The target was the GRAM domain-containing protein from Shewanella.

Target sequence: MQEAPIKSSVATSQNGVARADGKLSVTEHLICFSPYNKTLGLGPYELQRKDIAKVEQCWGKGGGILPVTSDAIKITLVDGSVYQFILASPQEWVNLLNH

Starting binder sequence: QSLGLRLSSRLTRLLMELMNELDGMDEAALIEMSDEDMEWIMGQYRERVIGFAAFYLKNPDPENRRAAAAIFEAVLRRHFEVRREYFRRRAQ

All structures and binding effects described here were computed predictions, not laboratory measurements.

The first candidate combined I41K and E47D in the binder's third helix, and was predicted to be outperformed by the starting design, which remained the running best. Neither design had a dependable placement on the target, so contacts could not explain the difference.

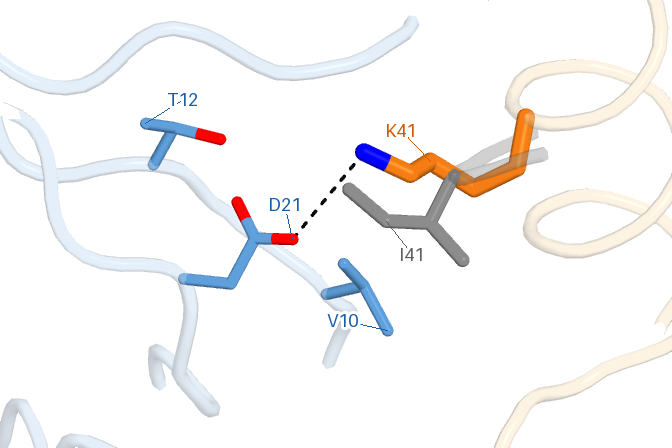
I41K near target V10, T12 and D21, with the old side chain in gray, the new one in orange and target residues in blue. Dashes in these pictures mark polar contacts in a single prediction; the text goes by what most predictions agree on, which may be fewer bonds.

With I41P, predicted binding got worse. Proline tends to disrupt helices, but with the placement still unresolved, that explanation was only a possibility.

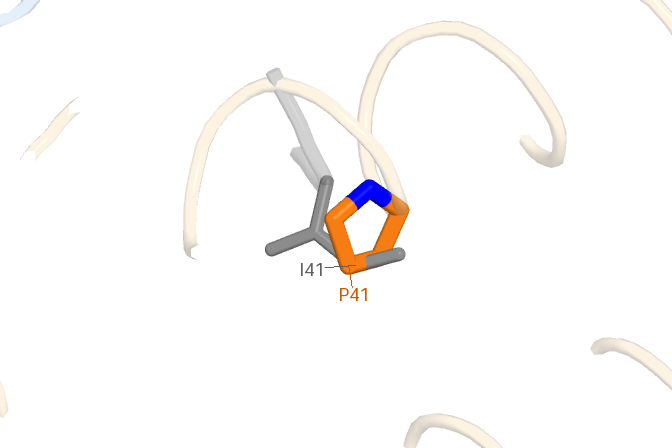
I41P, with the old binder overlaid on the new pose and no target residue close enough to draw.

Next to the running best, the D37H variant was predicted to bind less well. It exchanged an acid in the third helix for a bulkier ring, and again there were no reliable contacts to interpret.

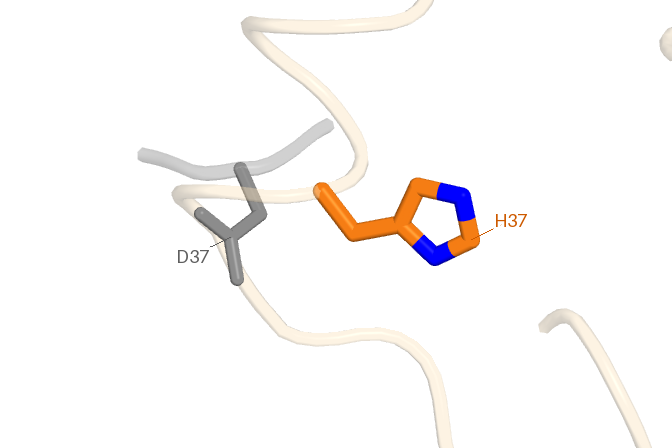
D37H, with the old binder overlaid on the new pose and no target residue close enough to draw.

With F52L, the running best was outperformed in predicted binding, and the replacement was kept. The binder now settled into a credible pose, with this third-helix leucine grazing target I65 and L66. A smaller, more flexible hydrophobic side chain may have fitted better there, although such light contact hardly explained the gain.

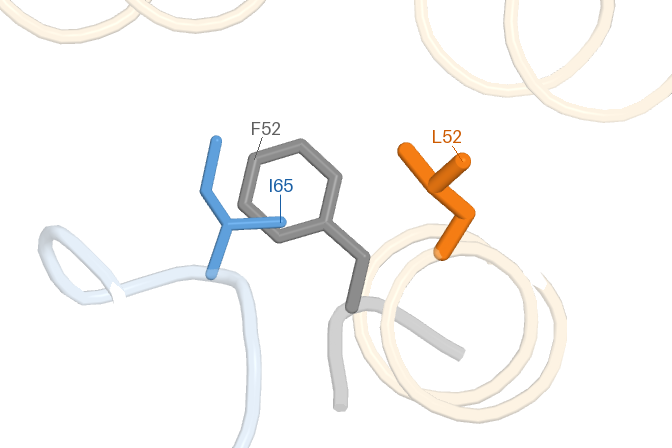
F52L beside target I65.

When it came to D37A, predicted binding got far worse. The aspartate had rested against target S9 and V10 and hydrogen-bonded to the backbone of V10. Alanine's side chain cannot make that bond, and the pose became uncertain, suggesting that D37 anchored the helix to this strand.

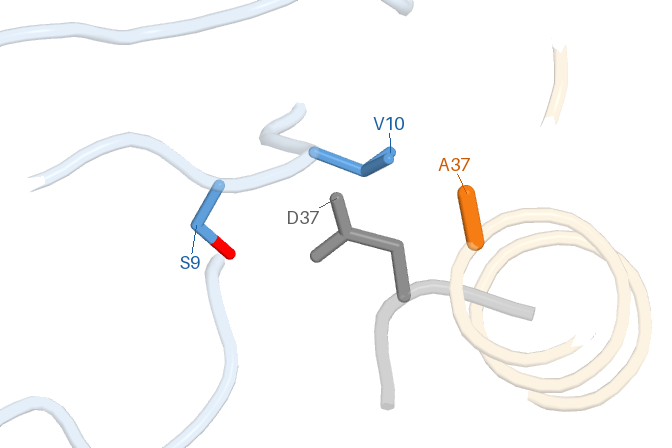
D37A beside target S9 and V10.

Relative to the running best, the Q44N variant was expected to bind more weakly. The glutamine, in the third helix, had only brushed target S70 and I86, yet shortening it left no reliable pose. Asparagine's poorer suitability for helices may have contributed.

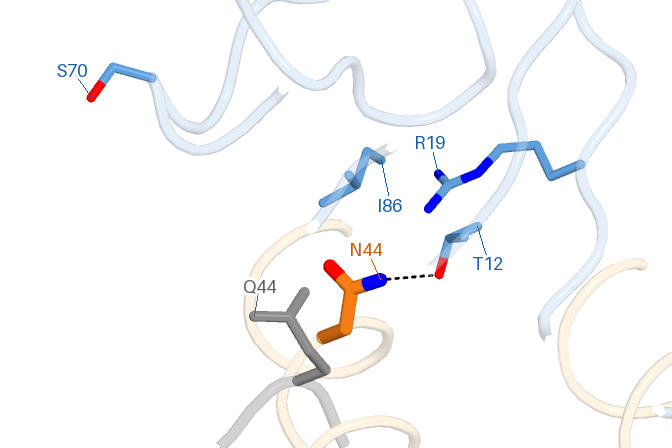
Q44N among target T12, R19, S70 and I86.

Pairing E32W with D37H left the running best a far better predicted binder. E32, in the second helix, had formed a salt bridge with target K23, while D37 had bonded to the backbone of target V10. Both acids were removed and the pose became unreliable, so the blame could not be divided.

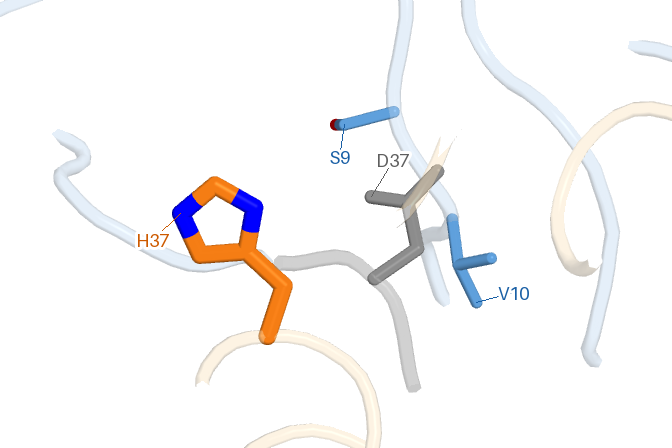
D37H beside target S9 and V10, with the variant overlaid on the earlier pose.

In the case of F55I, modelled binding weakened. The phenylalanine, in the third helix, had lain against target I65, whereas the variant had no dependable placement. Isoleucine is also hydrophobic, but perhaps lacked the reach or flat face needed there.

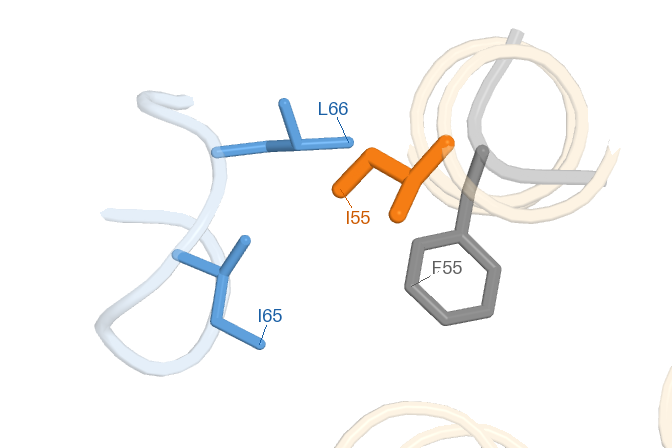
F55I beside target I65 and L66.

Compared with the running best, the G24A variant was predicted to bind better, and it took over. At this first-helix position, glycine had only skimmed target Y36 and N37, while alanine packed against both. Its methyl group plausibly filled a gap and steadied the helix. Binder E21 gained a hydrogen bond to target N37, and binder I41 and Y45 engaged target D21, although binder L11 and L14 lost contacts.

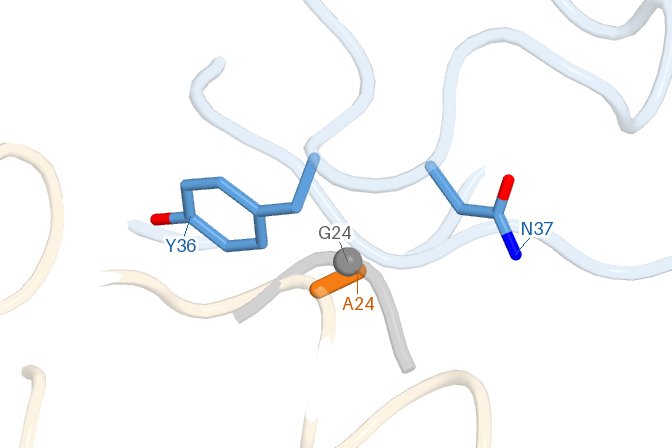
G24A beside target Y36 and N37.

With D37T, the running best stayed far ahead in predicted binding. The bond to the backbone of target V10 gave way to an uncertain pose. Threonine can hydrogen-bond, but its branched, neutral side chain apparently could not reproduce the aspartate's geometry or charge.

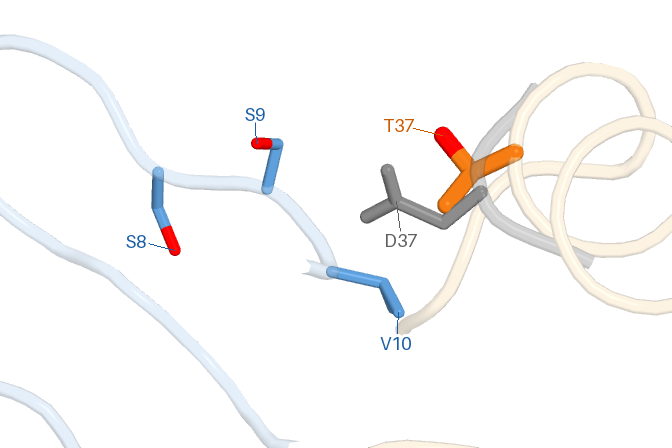
D37T beside target S8, S9 and V10, with the variant overlaid on the earlier pose.

For E32D together with E47L, predicted binding improved, and both were carried forward. The shorter acid kept the salt bridge to target K23 and also packed against that lysine. Position 47 had no persistent target contact before or after, though leucine may have favored the helix. Binder R48 and L52 lost their packing on target L66. Neither replacement could be credited alone.

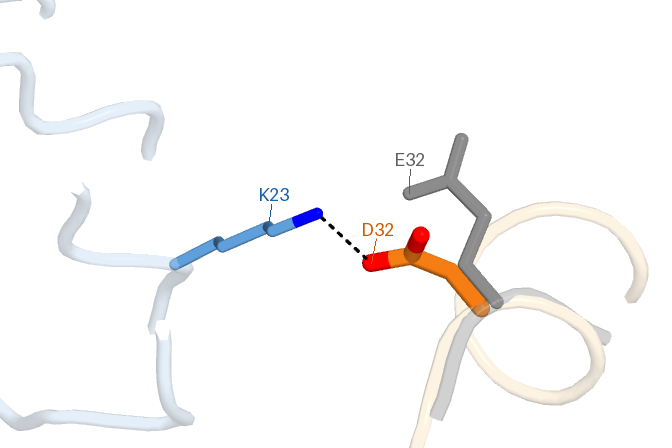
E32D beside target K23.

Against the running best, the variant with W40F, I41T and L52F was predicted to bind worse. W40, in the third helix, had covered target V10, A11, I86, L87 and A88, and the smaller phenylalanine lost A11. Threonine merely grazed target V10, where isoleucine had packed against it and target D21, and F52 lacked leucine's contact with target I65. Binder D37 gained a salt bridge to target K23, but the thinner hydrophobic packing probably outweighed it.

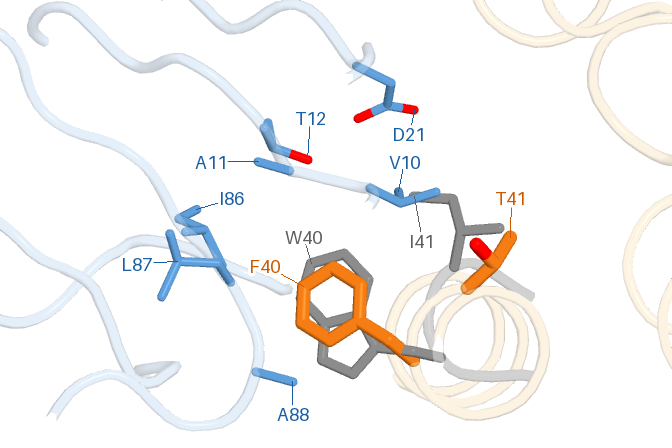
W40F and I41T among target V10, A11, D21, I86, L87 and A88.

The combination of W40Y, I41K and Y45K left the running best far superior in predicted binding. It made positions 40 and 41 more polar where they had covered target V10, and removed the tyrosine that hydrogen-bonded to target D21. No trustworthy pose remained. Lysine might have paired with that acid, but burying charge beside a valine was probably costly.

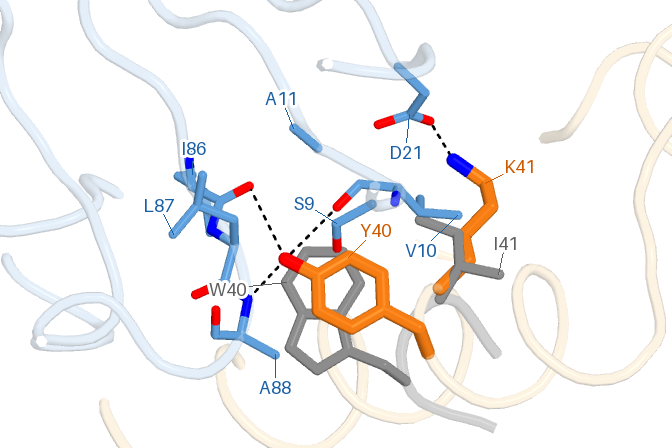
W40Y and I41K among target V10, A11, D21, I86, L87 and A88.

When I41L, V49L and P60L were made together, predicted binding got better, and this candidate became the running best. L41 packed on target V10 and D21 as isoleucine had. Neither position 49, in the third helix, nor position 60, in a loop, held a lasting target contact before or after, and binder L52 lost its packing on target I65. The contacts did not explain the gain, which may have reflected leucine's preference for helices.

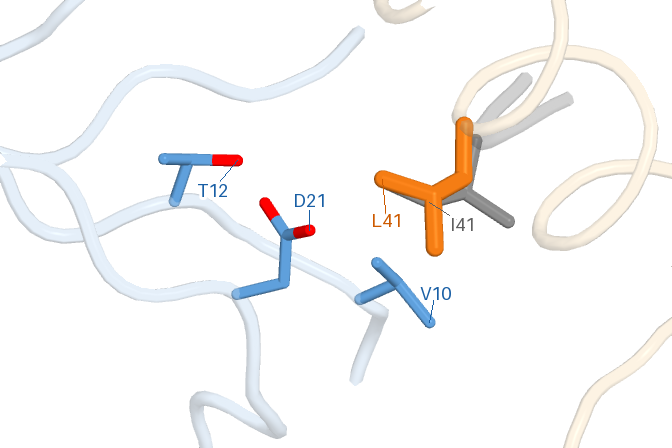
I41L beside target V10, T12 and D21.

Next to the running best, the variant with M25I, M33I and D37H was expected to bind far worse. Both loop methionines had lain against target Y36, with M33 also reaching target V10, and the variant could not be placed reliably. Branched isoleucines may have fitted poorly, but losing the D37 backbone bond could have sufficed.

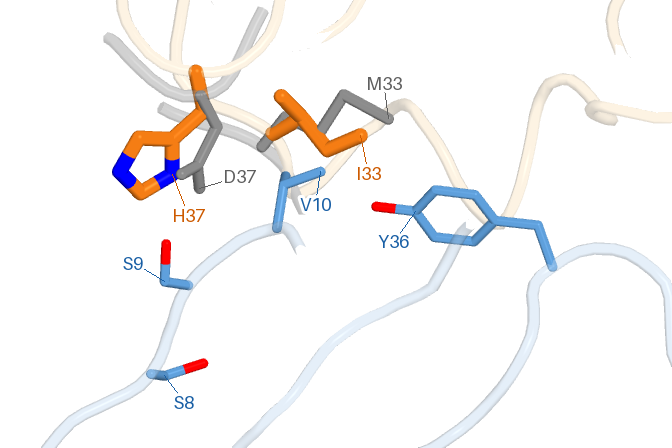
D37H and M33I among target S8, S9, V10 and Y36.

With L41F and L52I, the running best remained much the stronger predicted binder. F41 still packed on target V10 and D21, while I52 only skimmed target G62 and G63, where leucine had packed on G63. Binder A24 and A29 lost target Y36 as binder A28 met it, and binder E21 lost its bond to target N37. The larger ring may have shifted the binder, though its effect was not isolated.

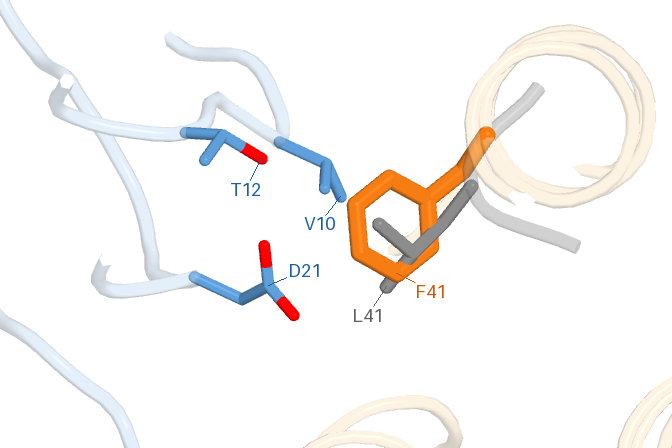
L41F beside target V10, T12 and D21.

As for L41A, predicted binding fell sharply. Alanine no longer reached target V10 or D21, and the neighboring binder W40 lost target A11. The leucine's bulk therefore seemed both to fill its own space and to support the adjacent packing.

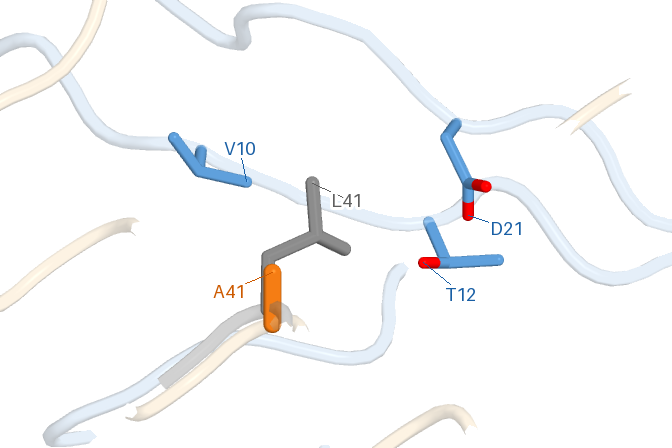
L41A beside target V10, T12 and D21.

Relative to the running best, the variant with L18S and F55W was predicted to bind far worse. Serine gave up a light first-helix contact with target R19, and tryptophan retained target I65 but lost L66. The larger ring may have fitted poorly, or serine may have weakened the binder's core.

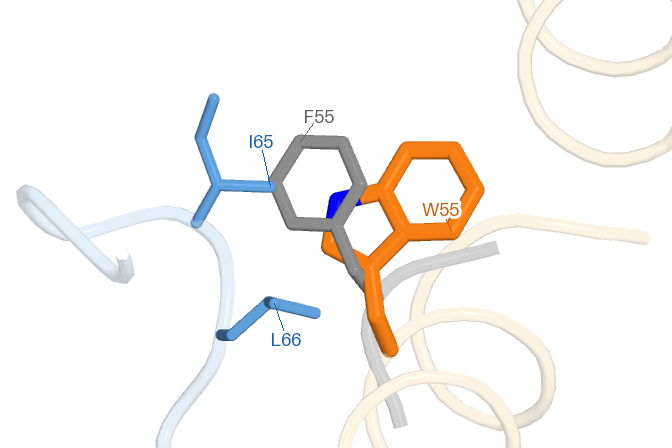
F55W beside target I65 and L66.

The best design overall carried G24A, E32D, I41L, E47L, V49L, F52L and P60L. It had a confidently modelled interface and was predicted to bind far better than the starting design.

Final binder sequence: QSLGLRLSSRLTRLLMELMNELDAMDEAALIDMSDEDMEWLMGQYRLRLIGLAAFYLKNLDPENRRAAAAIFEAVLRRHFEVRREYFRRRAQ

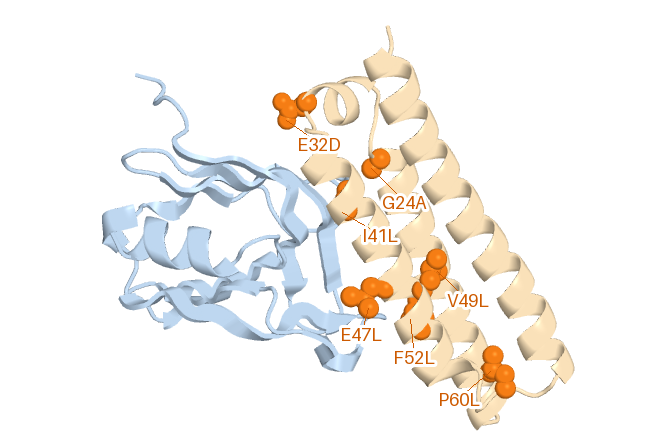
The final complex, with the target in pale blue, the binder in pale orange and side chains that differ from the start as orange spheres.

The predictions favored a binder whose third helix met the target's strands with well-fitted hydrophobic side chains: tryptophan at 40 over target V10, A11 and I86 to A88, leucine at 41 against target V10 and D21, leucine at 52 on target G63, and phenylalanine at 55 on target I65 and L66. Alongside these, binder A24, M25, A29 and M33 gathered around target Y36.

The favored polar contacts were aspartate at 37 bonding to the backbone of target V10, and an acid at 32 pairing with target K23. Binder Y45 and R48 also engaged target D21, and binder E21 bonded to target N37, though none of these was tested alone.

The predictions argued most consistently against replacing binder D37, since every candidate that did so fared worse. They also disfavored alanine or proline at 41, asparagine at 44 and isoleucine at 55. Less certainly, because the replacements came in combinations, they disfavored smaller rings at 40, polar or aromatic side chains at 41, and tryptophan at 55.